# Designing a minibinder against a putative thioesterase domain

The target is a putative thioesterase domain-containing protein from Gammaproteobacteria.

Target sequence: MIDLNAFEAECRRDIPLLTAMHLSFVDFNDLALTMEAPLAPNINNKGTAFGGSIASICLFGGWAVSTLAFLDNGIENTEIVVYKNEMTFERPARGHLVVKAYIEPDDFESCLARLKANDPERIRLDIHVDLFHEDKRCATMQGLYVVWLK

Starting binder sequence: DVTITVEISAEDEALISLATAKALLELQEAYGDFDYNARLTQDVYKNDDGYYVVRFTLTERDQ

Every structure and binding effect described here is a computational prediction, not a measurement.

## Round 1: Leu24Val

Problem: Is Leu24Val, in the binder's helix, bad news for predicted binding?

Solution: Yes, it is bad news, and the starting design stays. Leucine rests against target Ala55 and Ser56, whereas valine only grazes them. The shorter side chain probably lacks the reach.

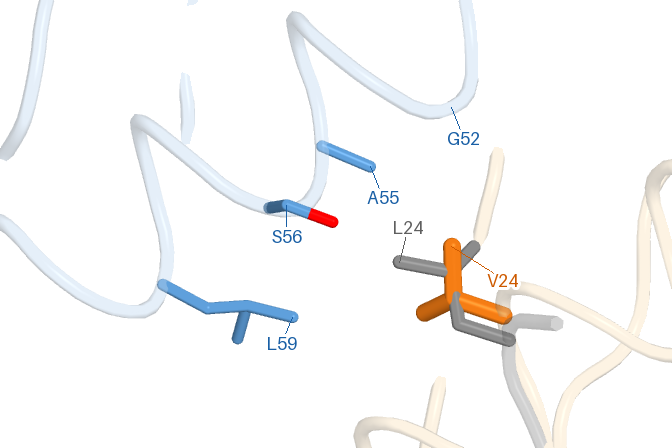
Leu24Val near target Ala55 and Ser56, with the old side chain gray, the new one orange and target residues blue. The close-ups each come from a single predicted structure, whose polar contacts are dashed; the text goes by what most predictions agree on, which may be fewer bonds.

## Round 2: Gln28Tyr

Problem: Could the helix substitution Gln28Tyr give the binder a tighter predicted hold?

Solution: No, a looser one, so it is dropped. Glutamine lies against target Gly52. Tyrosine adds contact with target Phe50 and a hydrogen bond to the Gly52 backbone, but binder Leu24 loses target Ser56. The bulky ring may disturb nearby packing.

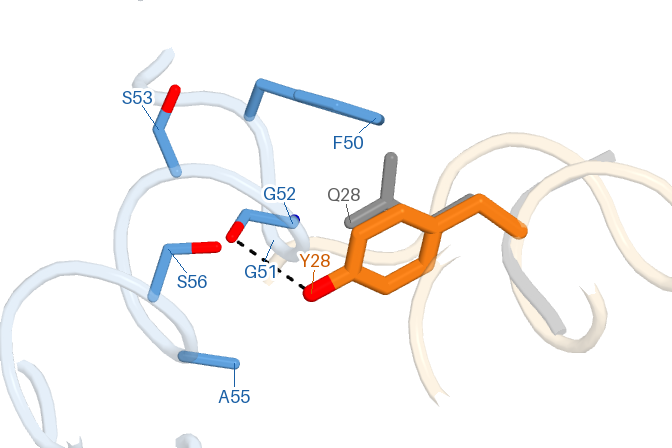
Gln28Tyr beside target Phe50 and Gly52.

## Round 3: Ser17Asn

Problem: Evaluate the effect of Ser17Asn, also in the helix, on predicted affinity.

Solution: Predicted affinity increases, and Asn17 is carried forward. Serine hardly reaches target Ile80 and Val81. Asparagine sits against Val81 and hydrogen-bonds to the backbone of target Ile80 and Val82. Its amide, both donor and acceptor, seems well matched to this exposed strand edge.

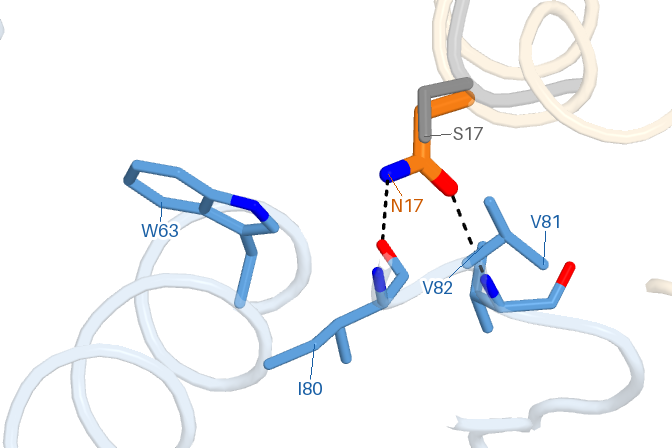
Ser17Asn beside target Ile80, Val81 and Val82.

## Round 4: Tyr36Glu

Problem: Does the loop substitution Tyr36Glu spell trouble for predicted binding?

Solution: No, it is good news, and Ser17Asn/Tyr36Glu becomes the best design so far. Tyrosine leans on target Arg91 and Pro92, glutamate on target Glu90 and Arg91. A negative charge may suit the arginine, although no salt bridge to it appears.

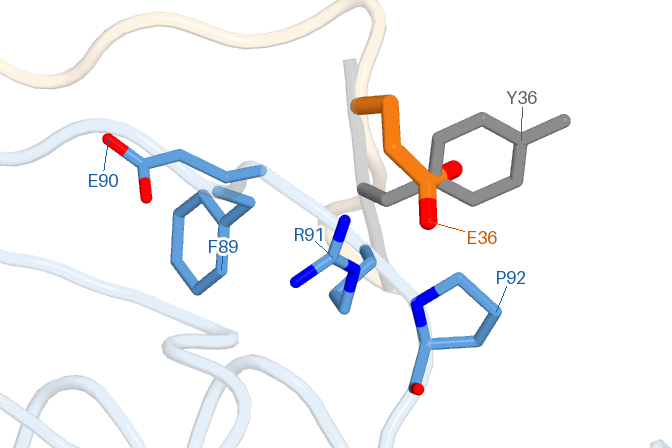
Tyr36Glu beside target Glu90, Arg91 and Pro92.

## Round 5: Asp35Ser

Problem: Might Asp35Ser, in the same loop, tighten the predicted hold?

Solution: No, it loosens it, so Asp35 stays. Either residue only brushes target Phe89, but with serine, binder Phe34 loses target Gly52 and binder Glu36 loses target Arg91. Aspartate may help shape the loop for its neighbours.

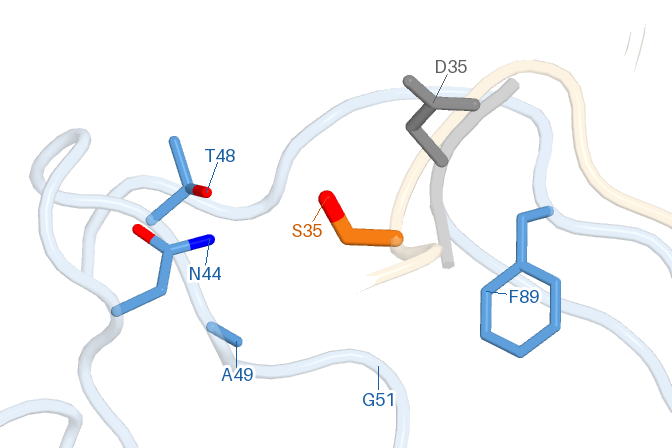
Asp35Ser near target Asn44, Gly51 and Phe89.

## Round 6: Arg39Lys

Problem: Assess how Arg39Lys, in the binder's second strand, affects predicted affinity.

Solution: There is no discernible predicted effect, and Arg39 stays. Lysine retains arginine's contact with target Thr88 and adds a salt bridge to target Glu86, while binder Glu36 loses target Glu90 and Arg91. Gains and losses may cancel.

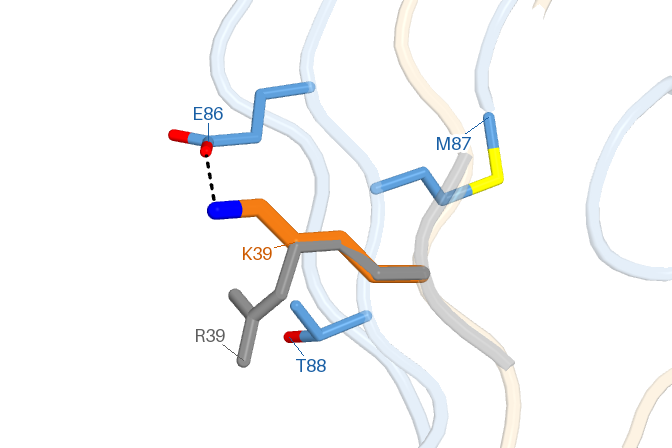
Arg39Lys beside target Glu86 and Thr88.

## Round 7: Phe34Ala

Problem: Is the loop substitution Phe34Ala bad news for predicted binding?

Solution: Yes, very bad news, and it is dropped. The phenylalanine ring covers target Gly51, Gly52 and Phe89, whereas alanine makes no lasting contact. Binder Leu40 also loses its packing against target Met87 and Phe89. Glycines leave room for a large ring, and a methyl group probably cannot fill it.

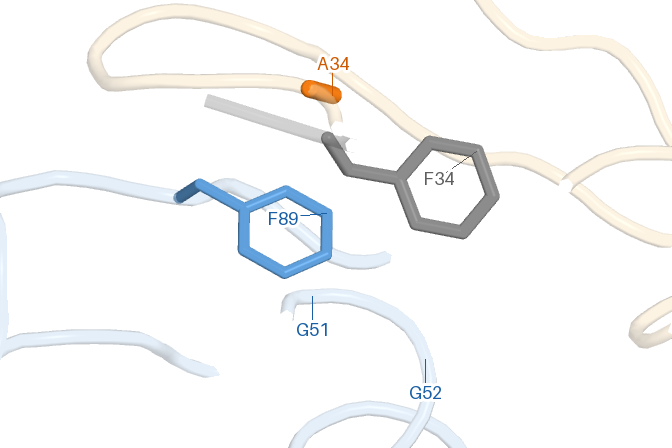
Phe34Ala beside target Gly51, Gly52 and Phe89.

## Round 8: Thr20Ser

Problem: Could Thr20Ser, in the helix, strengthen the binder's modelled grip?

Solution: No, the modelled grip weakens, so Thr20 stays. Threonine nestles against target Val82, which serine scarcely meets. Serine keeps the hydroxyl but lacks the methyl group, the likely partner for this nonpolar residue.

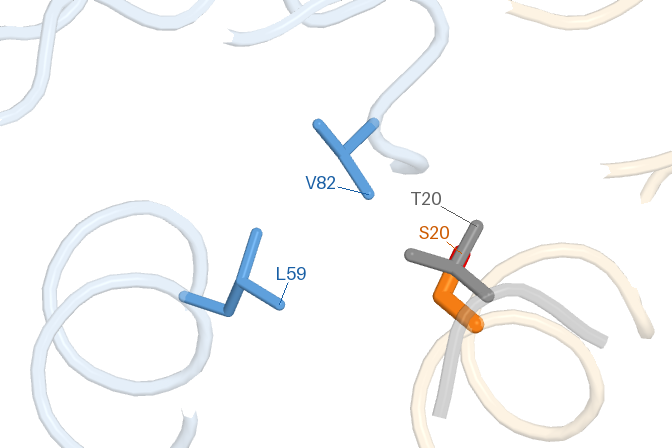
Thr20Ser near target Leu59 and Val82.

## Round 9: Glu13Val

Problem: Evaluate what the helix substitution Glu13Val does to predicted affinity.

Solution: Predicted affinity falls sharply, and Glu13 stays. Both side chains touch target Tyr83, Arg122 and Trp148, but only glutamate hydrogen-bonds to Tyr83 and forms a salt bridge with Arg122. Nonpolar contact apparently cannot replace the carboxylate.

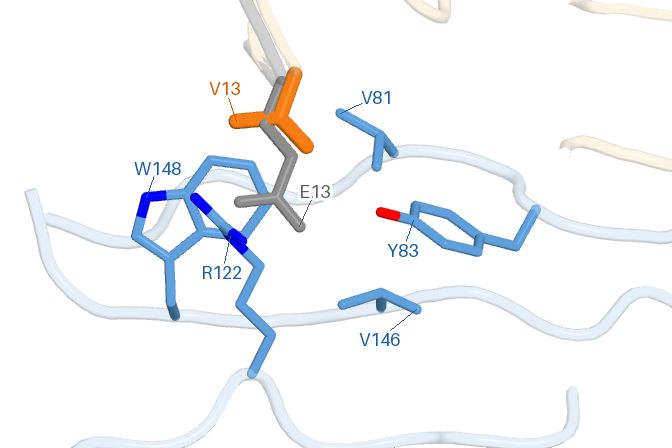
Glu13Val beside target Tyr83, Arg122 and Trp148.

## Round 10: Phe56Trp

Problem: Would Phe56Trp, in the binder's third strand, be bad news for predicted binding?

Solution: No, neither good nor bad, and Phe56 stays. Tryptophan keeps phenylalanine's contact with target Leu59 and also reaches target Asn85. There seems to be room for a larger ring, but little reward.

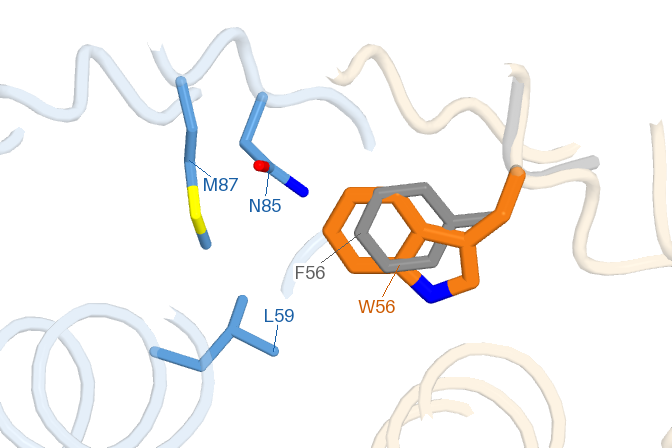
Phe56Trp beside target Leu59 and Asn85.

## Round 11: Ile16Leu

Problem: Could the helix substitution Ile16Leu give a firmer predicted hold?

Solution: No, a weaker one, so Ile16 stays. Both isomers lie against target Val81 and Tyr83, while a hydrogen bond from binder Gln42 shifts from the backbone of target Val82 to that of Tyr83. Isoleucine's branching may fit better, but the contacts do not settle the cause.

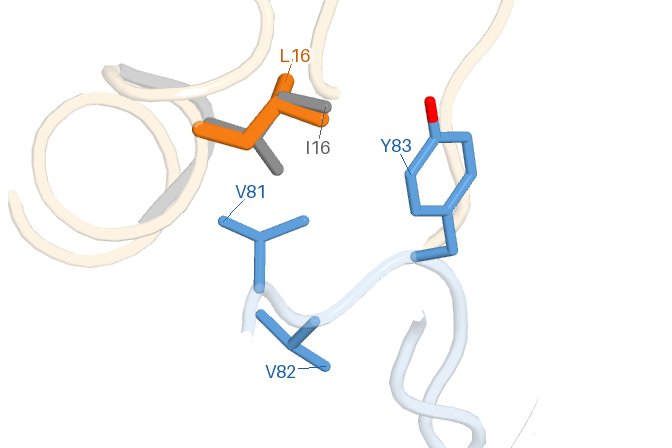
Ile16Leu beside target Val81, Val82 and Tyr83.

## Round 12: Lys46Glu

Problem: Judge the effect of Lys46Glu, in the binder's second strand, on predicted affinity.

Solution: Predicted affinity is essentially unchanged, and binder Lys46 stays. Neither side chain keeps contact with the target, which probably explains why reversing the charge matters so little.

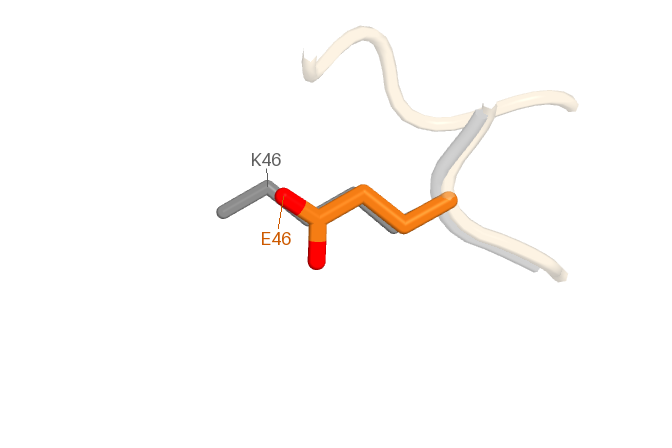
Lys46Glu, with no target residue close enough to be drawn.

## Round 13: Gln28Thr

Problem: Is Gln28Thr, in the helix, unwelcome news for predicted binding?

Solution: No, neither welcome nor unwelcome, and Gln28 stays. In the best design so far, glutamine touches target Phe50 and hydrogen-bonds to the backbone of target Gly52. Threonine keeps only the Phe50 contact. Since tyrosine makes that bond yet fares worse, modest size may count for more than the bond.

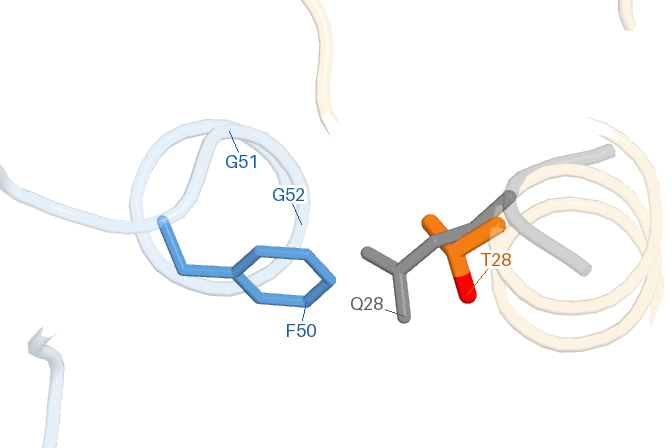
Gln28Thr beside target Phe50 and Gly52.

## Round 14: Phe34Trp

Problem: Could Phe34Trp, in the loop, give the binder a tighter predicted hold?

Solution: No, the predicted hold stays similar, and Phe34 is kept. Like phenylalanine, tryptophan covers target Gly51, Gly52 and Phe89. Together with the alanine result, this suggests that the patch needs a large side chain and accepts either ring.

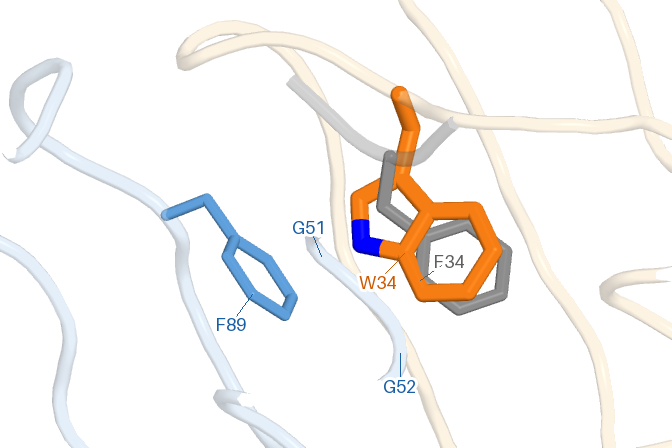
Phe34Trp beside target Gly51, Gly52 and Phe89.

## Round 15: Phe56Leu

Problem: Evaluate the effect of the third-strand substitution Phe56Leu on predicted affinity.

Solution: No predicted effect is discernible, and Phe56 stays. Leucine gives up phenylalanine's contact with target Leu59 and makes no other lasting one. With larger and smaller side chains both tolerated, this position probably contributes little to the interface.

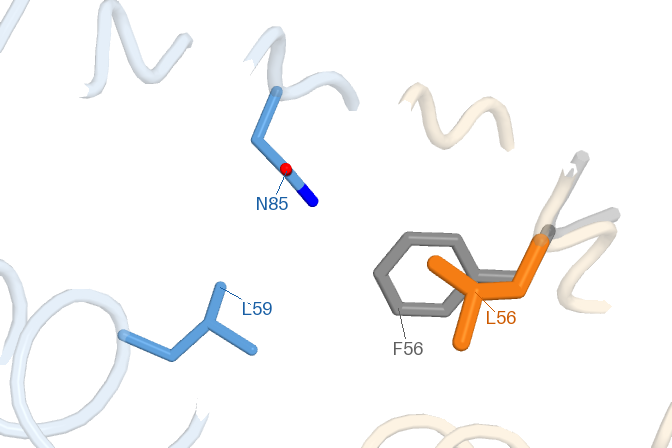
Phe56Leu near target Leu59 and Asn85.

## Round 16: Ala14Pro

Problem: Is the helix substitution Ala14Pro bad news for predicted binding?

Solution: No, neither good nor bad, and Ala14 stays. Alanine skims target Glu79, Val81 and Trp148, while proline settles against Trp148. Proline often disrupts helices, but may be tolerated this near the helix's start.

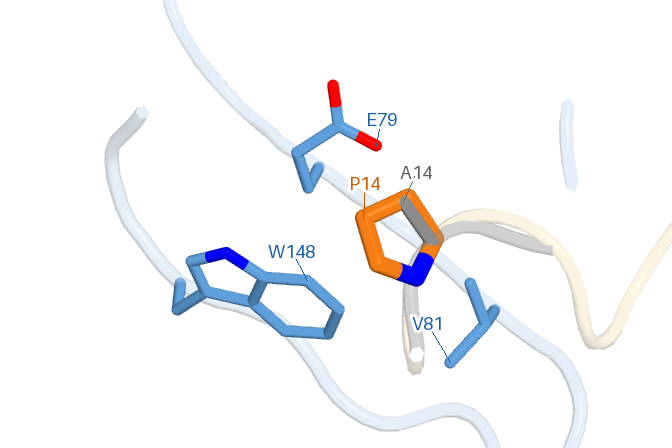
Ala14Pro near target Glu79, Val81 and Trp148.

## The final design

The best design overall is Ser17Asn/Tyr36Glu. It is predicted to bind far better than the starting design, with a confidently modelled interface.

Final binder sequence: DVTITVEISAEDEALINLATAKALLELQEAYGDFDENARLTQDVYKNDDGYYVVRFTLTERDQ

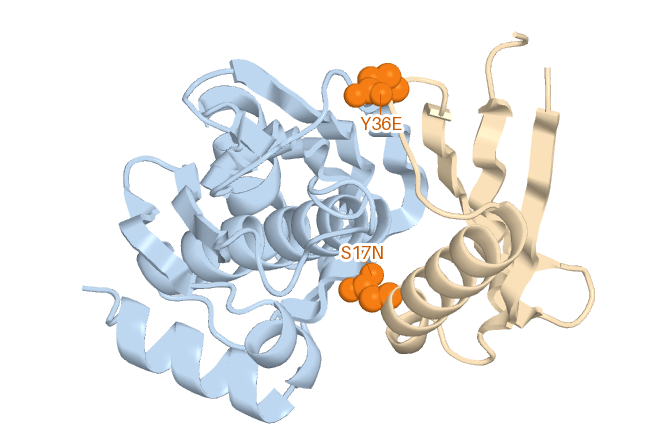
The final complex, with the target pale blue, the binder pale orange and the Ser17Asn/Tyr36Glu side chains as orange spheres.

## What this target wants from a binder

Along the binder's helix, the predictions favor a carboxylate at position 13 for target Tyr83 and Arg122, and an amide at 17 for the backbone of target Ile80 and Val82. Nonpolar fit matters too: isoleucine at 16 against target Val81 and Tyr83, threonine at 20 against target Val82, and leucine at 24 against target Ala55.

In the binder's loop, they favor a large aromatic at 34 over target Gly51, Gly52 and Phe89, aspartate at 35, and glutamate at 36 beside target Arg91. Binder Leu40, Gln42 and Val44 pair backbone to backbone with target Met87, Asn85 and Tyr83, though no round tests their side chains.

The predictions argue most strongly against removing the ring at binder position 34 or the carboxylate at 13. They also disfavor shortening 20, 24 or 35, leucine at 16 and tyrosine at 28. The substitutions tried at 14, 39, 46 and 56 make little predicted difference, even when they add contacts.